# Side-chain changes in a nanobody against a Clostridium sigma factor

Target, a Clostridium sigma factor or one domain of it: MNDKEVVRCLKEREQKGIEILIDKYGKLIYGVIKYTINKKDSESDFEDIFYEVLMKIWDSIIEYDEEKSVLRNFIISITKYTAI

Starting nanobody: EVQLLESGGGEVQPGGSLRLSCAASGFTLSDYAMSWYRQAPGKQREWVSVILRSGRTFYAESVKGRFTISRDNAKNTLYLQMSSLRAEDTAVYYCAKLAEGSFPIRESDYDYWGQGTLVTVKP

Modelled complex:
Amino acid sequence: MNDKEVVRCLKEREQKGIEILIDKYGKLIYGVIKYTINKKDSESDFEDIFYEVLMKIWDSIIEYDEEKSVLRNFIISITKYTAI
Amino acid sequence: EVQLLESGGGEVQPGGSLRLSCAASGFTLSDYAMSWYRQAPGKQREWVSVILRSGRTFYAESVKGRFTISRDNAKNTLYLQMSSLRAEDTAVYYCAKLAEGSFPIRESDYDYWGQGTLVTVKP
Repeated sequence: MNDKEVVRCLKEREQKGIEILIDKYGKLIYGVIKYTINKKDSESDFEDIFYEVLMKIWDSIIEYDEEKSVLRNFIISITKYTAI
Repeated sequence: EVQLLESGGGEVQPGGSLRLSCAASGFTLSDYAMSWYRQAPGKQREWVSVILRSGRTFYAESVKGRFTISRDNAKNTLYLQMSSLRAEDTAVYYCAKLAEGSFPIRESDYDYWGQGTLVTVKP
């Protein structure tokens, strides 16, 4: 599944877009969160942050411009900012 | 043995309300994220709401503001309070328990499901 299809599904507000996003980027999101919260080290915080990241991507994808950044970097940025 | 039993479904007029229950046995409900899913006739099962171990709740956009997920840990029971019901809410509603060590994101992350309770919103 390529990035254009992930973005299309999310922009069209299709819930399957979240599932596709997780399939492709879930490990990346997990890793960025884990690295960022290493000092806090709480399983409950991880679940909450992971869900918050997904919801922020869902909300922010409307403003995403593929000419300004690749999707991977967009996801990393949101994930880092949310985990702080 | 883990078991989930939904109840509280029925027929309701548009704009009406129902409260669904999911009685859990064989595990402590508050130790796991728990979700409601629904399946309308001829459609794929879709996620409705989740309550995390922390007690935080999240909702599908289509039900936000109308449905409230909650739990009663003393009764080991999950609830879905539904209000402002619409025809498109007609479905069989299922509760689901998160698999050990999973994140409650995808349908495949849940290992136990109830048999479902039917909600019909009539014209």

The site is largely helical, with a hydrophobic patch (target Ile22, Phe50, Tyr51, Leu54 and Met55) and many acidic residues, including Asp23, Glu43, Glu47 and Asp48. The binder's CDR2 loop meets the target between Glu43 and Met55, while its CDR3 loop covers much of the patch and reaches target Asp23. Numbering is sequential along each chain.

Every structure and outcome here is computed, and no binding has been measured. Each design makes one change to the working design, the best-ranked sequence so far, and is compared with it.

## Design 1: L52K

The predicted binding outlook for L52K is negative. Binder Leu52, in CDR2, rests against target Glu47, Asp48 and Tyr51; with lysine, the nanobody has no reliable placement. A positive charge might seem suited to these acids, but leucine's branched, nonpolar shape may matter more.

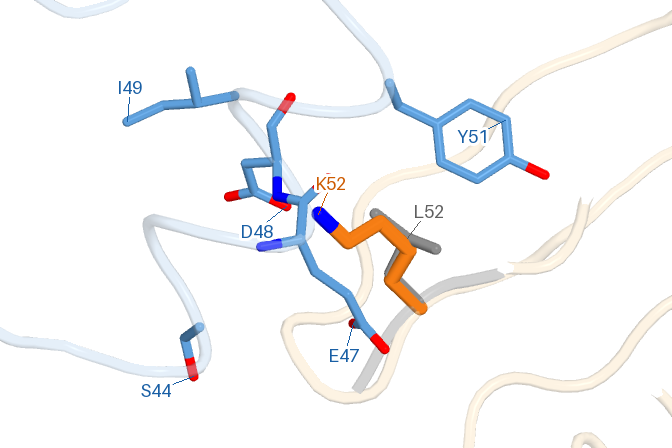
L52K is overlaid on the earlier pose, with the old side chain gray, the new one orange, and target residues including Glu47, Asp48 and Tyr51 blue. In every panel, a dashed line is a polar contact in that particular model; the description keeps to bonds found in a majority of the models.

## Design 2: I105F

Put simply, I105F is predicted to make this binder stick much more tightly. In CDR3, Ile105 touches target Ile22, Phe50, Tyr51 and Leu54, whereas phenylalanine concentrates on Tyr51 and Leu54. Backbone hydrogen bonds appear between binder Trp47 and target Gln15, and between binder Glu107 and target Glu19. Binder Phe58 also reaches target Glu52, while binder Pro104 leaves target Glu47.

The larger ring may seat the whole nanobody better on the hydrophobic patch. I105F enters the working design.

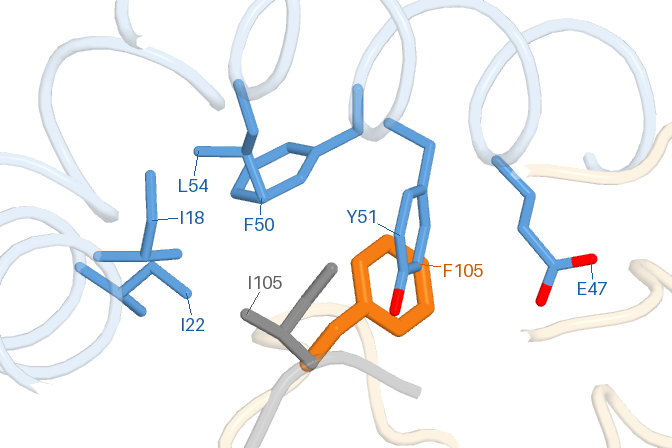
I105F is shown among target Ile22, Phe50, Tyr51 and Leu54.

## Design 3: R56F

What R56F does, basically, is sharply reduce predicted binding. Binder Arg56, in CDR2, lies against target Asp48 and forms a salt bridge, a pairing of opposite charges, with target Glu52. With phenylalanine, no dependable pose emerges, plausibly because an uncharged ring cannot complement these acids.

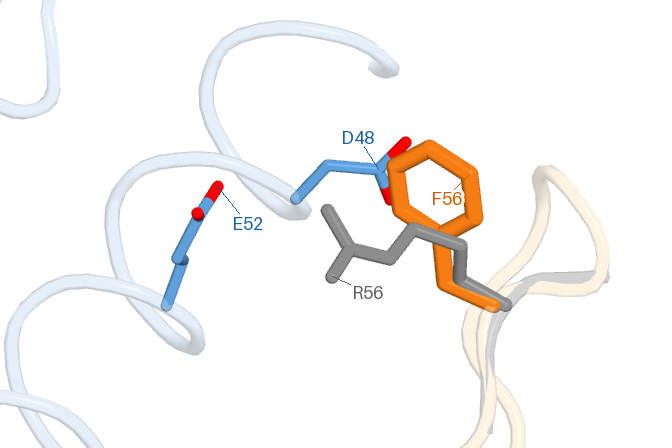
R56F is overlaid on the earlier pose beside target Asp48 and Glu52.

## Design 4: L52K with Phe105 present

In this L52K variant, the modelled interaction with the target is greatly weakened. Lysine trades leucine's packing against target Glu47, Asp48 and Tyr51 for salt bridges to the acids. Meanwhile, binder Arg53 loses its backbone hydrogen bond to target Glu47, binder Phe58 leaves target Met55, and binder Glu61 gives up its bridge to target Arg13 and approaches the like-charged target Asp59. New salt bridges apparently cannot repay this wider disruption.

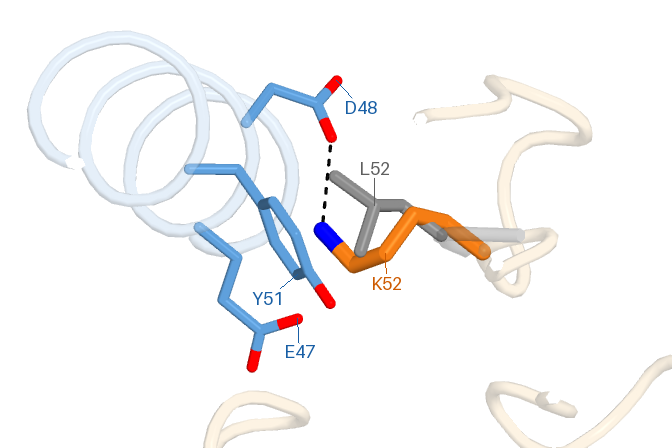
L52K is shown with target Glu47, Asp48 and Tyr51.

## Design 5: S102G

Taken on its own, S102G appears to strongly disfavor binding in the prediction. Binder Ser102, in CDR3, has no consistent target contact. With glycine, the nanobody adopts a different pose, in which this residue grazes target Trp58. Direct contacts do not explain the loss, though glycine's flexibility may unsettle the loop.

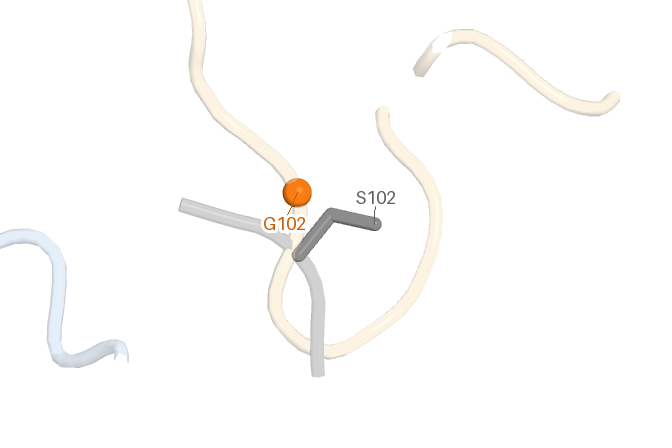
S102G is shown with the old binder overlaid on the new pose and no target residue near enough to draw.

## Design 6: Y110P

Y110P, applied to this binder, yields a looser predicted complex. Tyr110, in CDR3, only brushes target Tyr51, and proline makes no lasting contact. However, binder Phe105 also loses its packing on that tyrosine, and binder Glu107 its backbone hydrogen bond to target Glu19. Binder Tyr110 may therefore support the residues that engage the target.

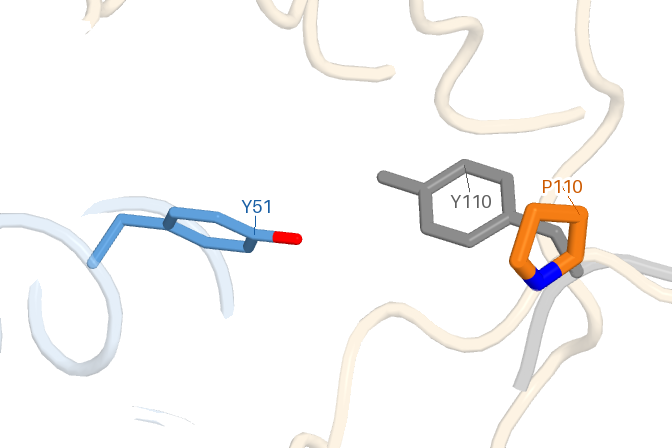
Y110P is shown near target Tyr51.

## Design 7: S54Y

For S54Y, the computed binding outlook is strongly negative. Binder Ser54, in CDR2, hydrogen-bonds to target Asp48, and tyrosine leaves the pose uncertain. Both side chains carry a hydroxyl, but tyrosine holds it at the end of a bulky ring, probably too far out to make the same bond.

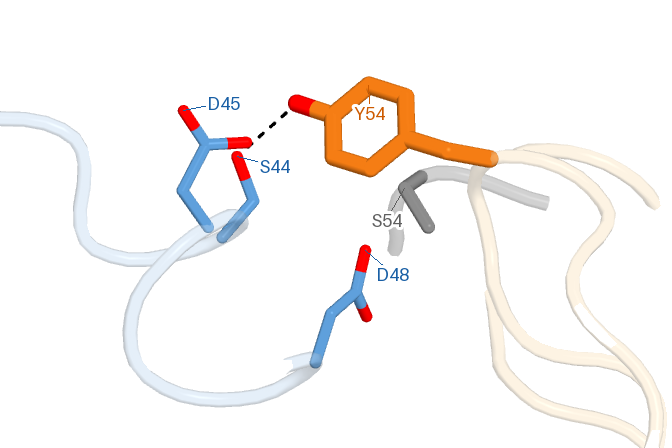
S54Y is shown beside target Ser44, Asp45 and Asp48.

## Design 8: R56Y

In short, R56Y is expected to make this binder hold the target far less tightly. Binder Arg56 contacts target Asp48 and pairs with Glu52, while the tyrosine variant cannot be placed with confidence. Adding a hydroxyl does not rescue an aromatic ring here, suggesting a need for arginine's charge or flexible reach.

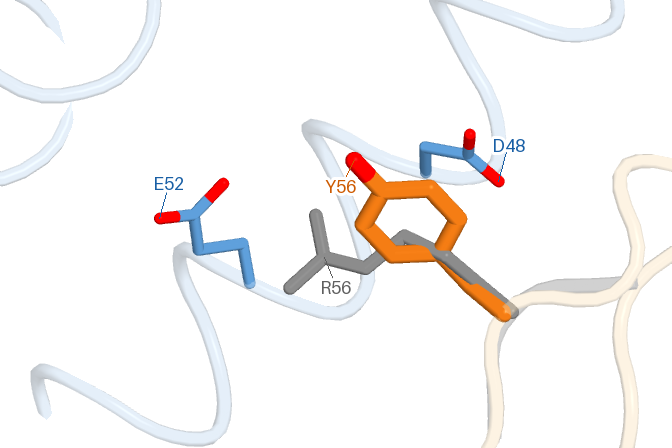
R56Y is overlaid on the earlier pose near target Asp48 and Glu52.

## Design 9: F58M

The basic effect of F58M is a steep drop in predicted binding. Binder Phe58, in CDR2, lies across target Tyr51, Glu52 and Met55; methionine gives no convincing pose. Hydrophobicity alone seems insufficient, perhaps because a flexible chain cannot replace a broad, rigid face.

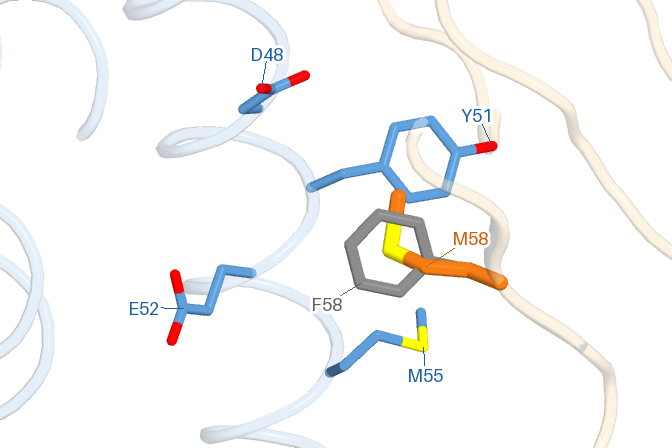
F58M is overlaid on the earlier pose with target Tyr51, Glu52 and Met55.

## Design 10: F103Y

In the F103Y variant, the modelled interaction is strengthened. Binder Phe103, in CDR3, leans on target Tyr30. Tyrosine keeps that contact and also meets target Phe50. The added packing may help, or a more polar ring may simply suit this edge of the hydrophobic patch. F103Y joins I105F in the working design.

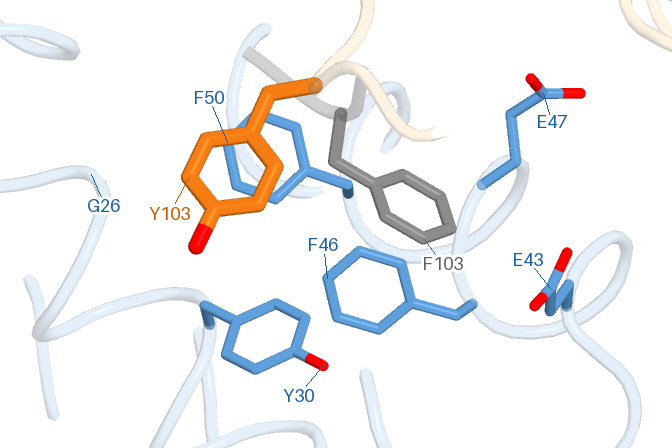
F103Y is shown among target Tyr30, Glu43, Phe46 and Phe50.

## Design 11: A33Y

By itself, A33Y appears highly unfavorable for predicted binding. Binder Ala33, in CDR1, just reaches target Glu47, and with tyrosine the complex has no well-defined arrangement. A light contact need not mean spare room: the large ring may crowd the target helix or neighboring binder loops.

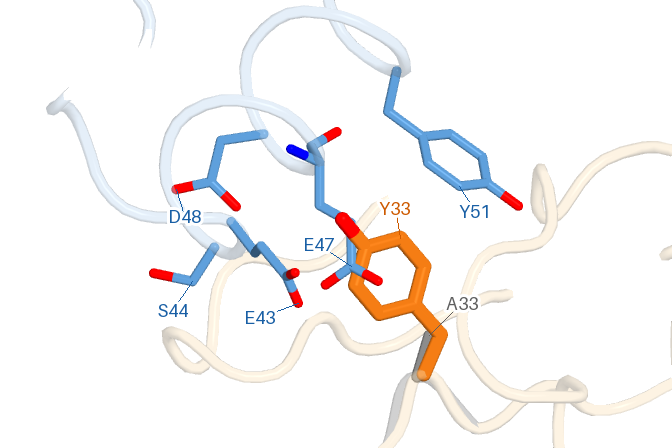
A33Y is overlaid on the earlier pose near target Glu47, Asp48 and Tyr51.

## Design 12: R56F with Tyr103 present

Applied to the updated working design, R56F yields a much looser binder in the prediction. Binder Arg56 still touches target Asp48 and bridges to Glu52, and phenylalanine again leaves the placement unresolved. The gain in CDR3 does not seem to make this charge pairing dispensable.

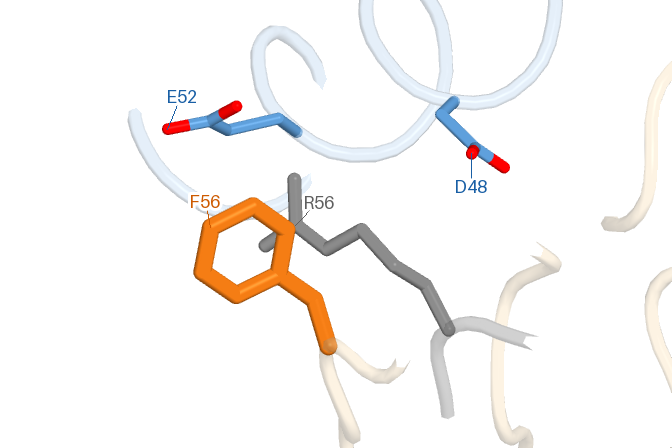
R56F is shown with target Asp48 and Glu52.

## Design 13: R106F

The predicted binding outlook for R106F is very poor. Binder Arg106, in CDR3, runs along target Glu19 and Ile22 and forms a salt bridge with Asp23. The phenylalanine variant finds no trustworthy pose. A ring could offer nonpolar packing, but it probably fits badly between the acids.

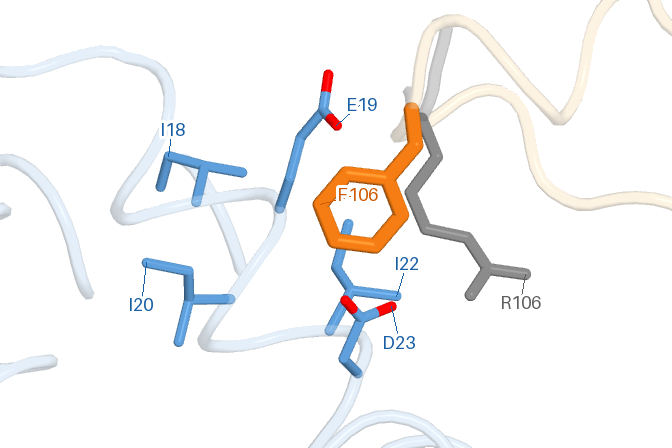
R106F is overlaid on the earlier pose beside target Glu19, Ile22 and Asp23.

## Design 14: Y110L

Put simply, Y110L loosens the binder's predicted grip. The faint contact between binder Tyr110 and target Tyr51 fades, and binder Phe105 again loses its packing there. Since leucine and proline share this effect, the missing tyrosine is a likelier cause than proline's unusual backbone.

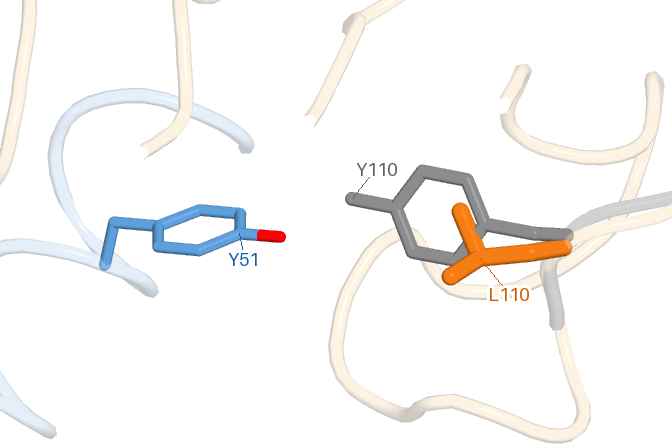
Y110L is shown near target Tyr51.

## Design 15: P104A

What P104A does is boost predicted binding. Binder Pro104, in CDR3, presses against target Phe50 and Tyr51, whereas alanine only skims Ile22 and Phe50. Its neighbor, binder Phe105, shifts from target Ile18 and Ile22 onto Glu47 and Phe50, and binder Phe58 loses contact with target Glu52.

A smaller, less constrained residue may let the adjacent ring settle more favorably. The working design now carries F103Y+P104A+I105F.

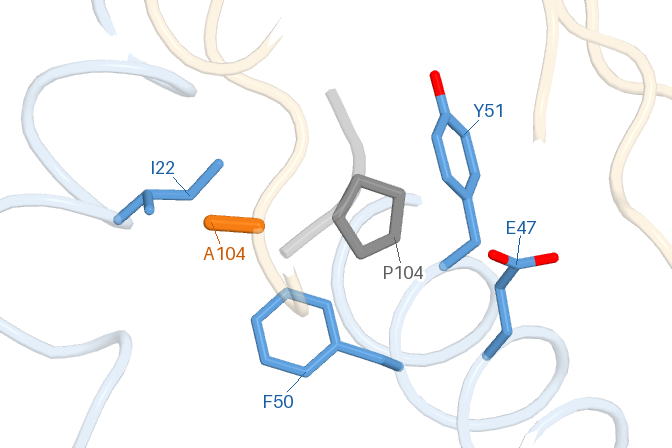
P104A is shown among target Ile22, Glu47, Phe50 and Tyr51.

## Design 16: F105I

In the F105I variant, which restores the starting residue, the computed interaction is weakened. Binder Phe105 sits against target Glu47, Phe50 and Tyr51, while isoleucine meets Ile18, Tyr51 and Leu54. Binder Trp47 moves from target Tyr51 to Met55, and binder Phe58 regains target Glu52. Even in the altered loop, an aromatic ring seems the better match for this aromatic patch.

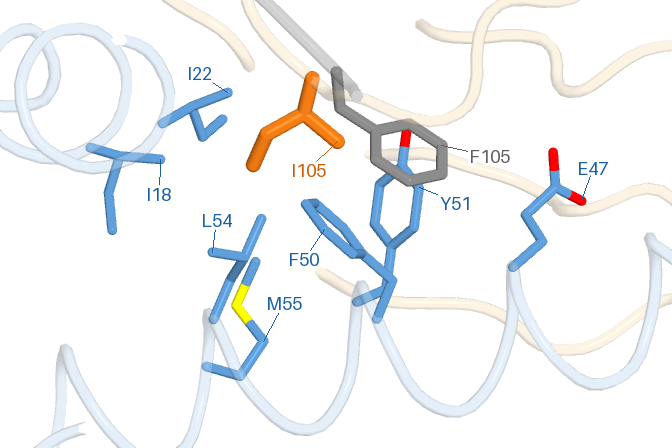
F105I is shown with target Ile18, Glu47, Phe50, Tyr51 and Leu54.

## Design 17: Y103H

Taken on its own, Y103H appears about neutral for predicted binding. Histidine keeps tyrosine's contact with target Tyr30 but drops the one with Phe50, so the latter seems dispensable here. A ring with a polar group may be what this position favors. Without a clear gain, the working design keeps Tyr103.

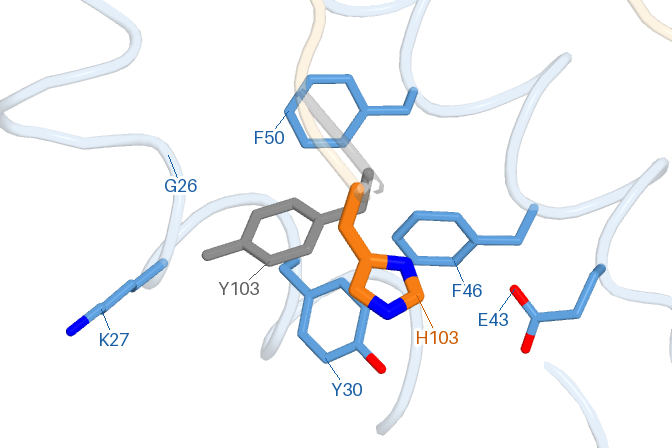
Y103H is shown among target Lys27, Tyr30, Phe46 and Phe50.

## Design 18: R106S

R106S, applied to this binder, yields far weaker predicted binding. No reliable pose emerges with serine, which is uncharged and probably too short to replace arginine's contacts with target Glu19, Ile22 and Asp23. Both a large ring and a small polar residue fare badly here, suggesting that length and positive charge work together.

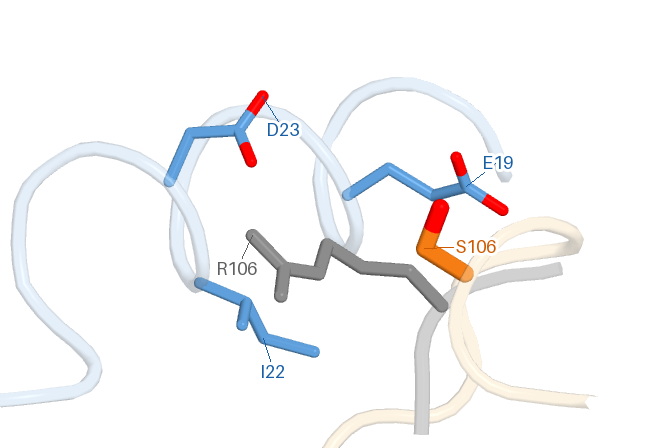
R106S is overlaid on the earlier pose with target Glu19, Ile22 and Asp23.

## The best-ranked design

F103Y+P104A+I105F ranks highest in the series, far above the start in predicted binding, and its interface is modelled with confidence.

Its sequence: EVQLLESGGGEVQPGGSLRLSCAASGFTLSDYAMSWYRQAPGKQREWVSVILRSGRTFYAESVKGRFTISRDNAKNTLYLQMSSLRAEDTAVYYCAKLAEGSYAFRESDYDYWGQGTLVTVKP

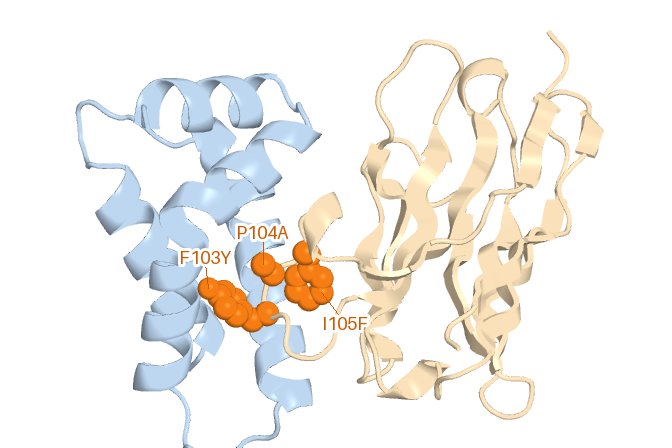
The whole complex is shown with the target pale blue, the binder pale orange, and the side chains of F103Y+P104A+I105F as orange spheres.

## What this target wants from a binder

The predictions favor nonpolar packing around target Tyr51, supplied by binder Trp47, Val50, Leu52, Phe58 and Phe105, with aromatic rings preferred at 58 and 105. In CDR3, they favor alanine over proline at 104, and tyrosine or histidine at 103 against target Tyr30.

Around that core, they favor partners for the target's acids. Binder Arg56 pairs with target Glu52, binder Arg106 with target Asp23, and the small binder Ser54 hydrogen-bonds to target Asp48. Binder Arg53 bridges to target Glu43 and Glu47, although no design tests it.

The predictions argue against replacing the binder's arginines at 56 and 106 with uncharged residues, trading Leu52 for lysine, or adding bulky rings at 33 and 54. They also favor keeping binder Ser102 and Tyr110, which have little direct contact with the target but may hold CDR3 in shape.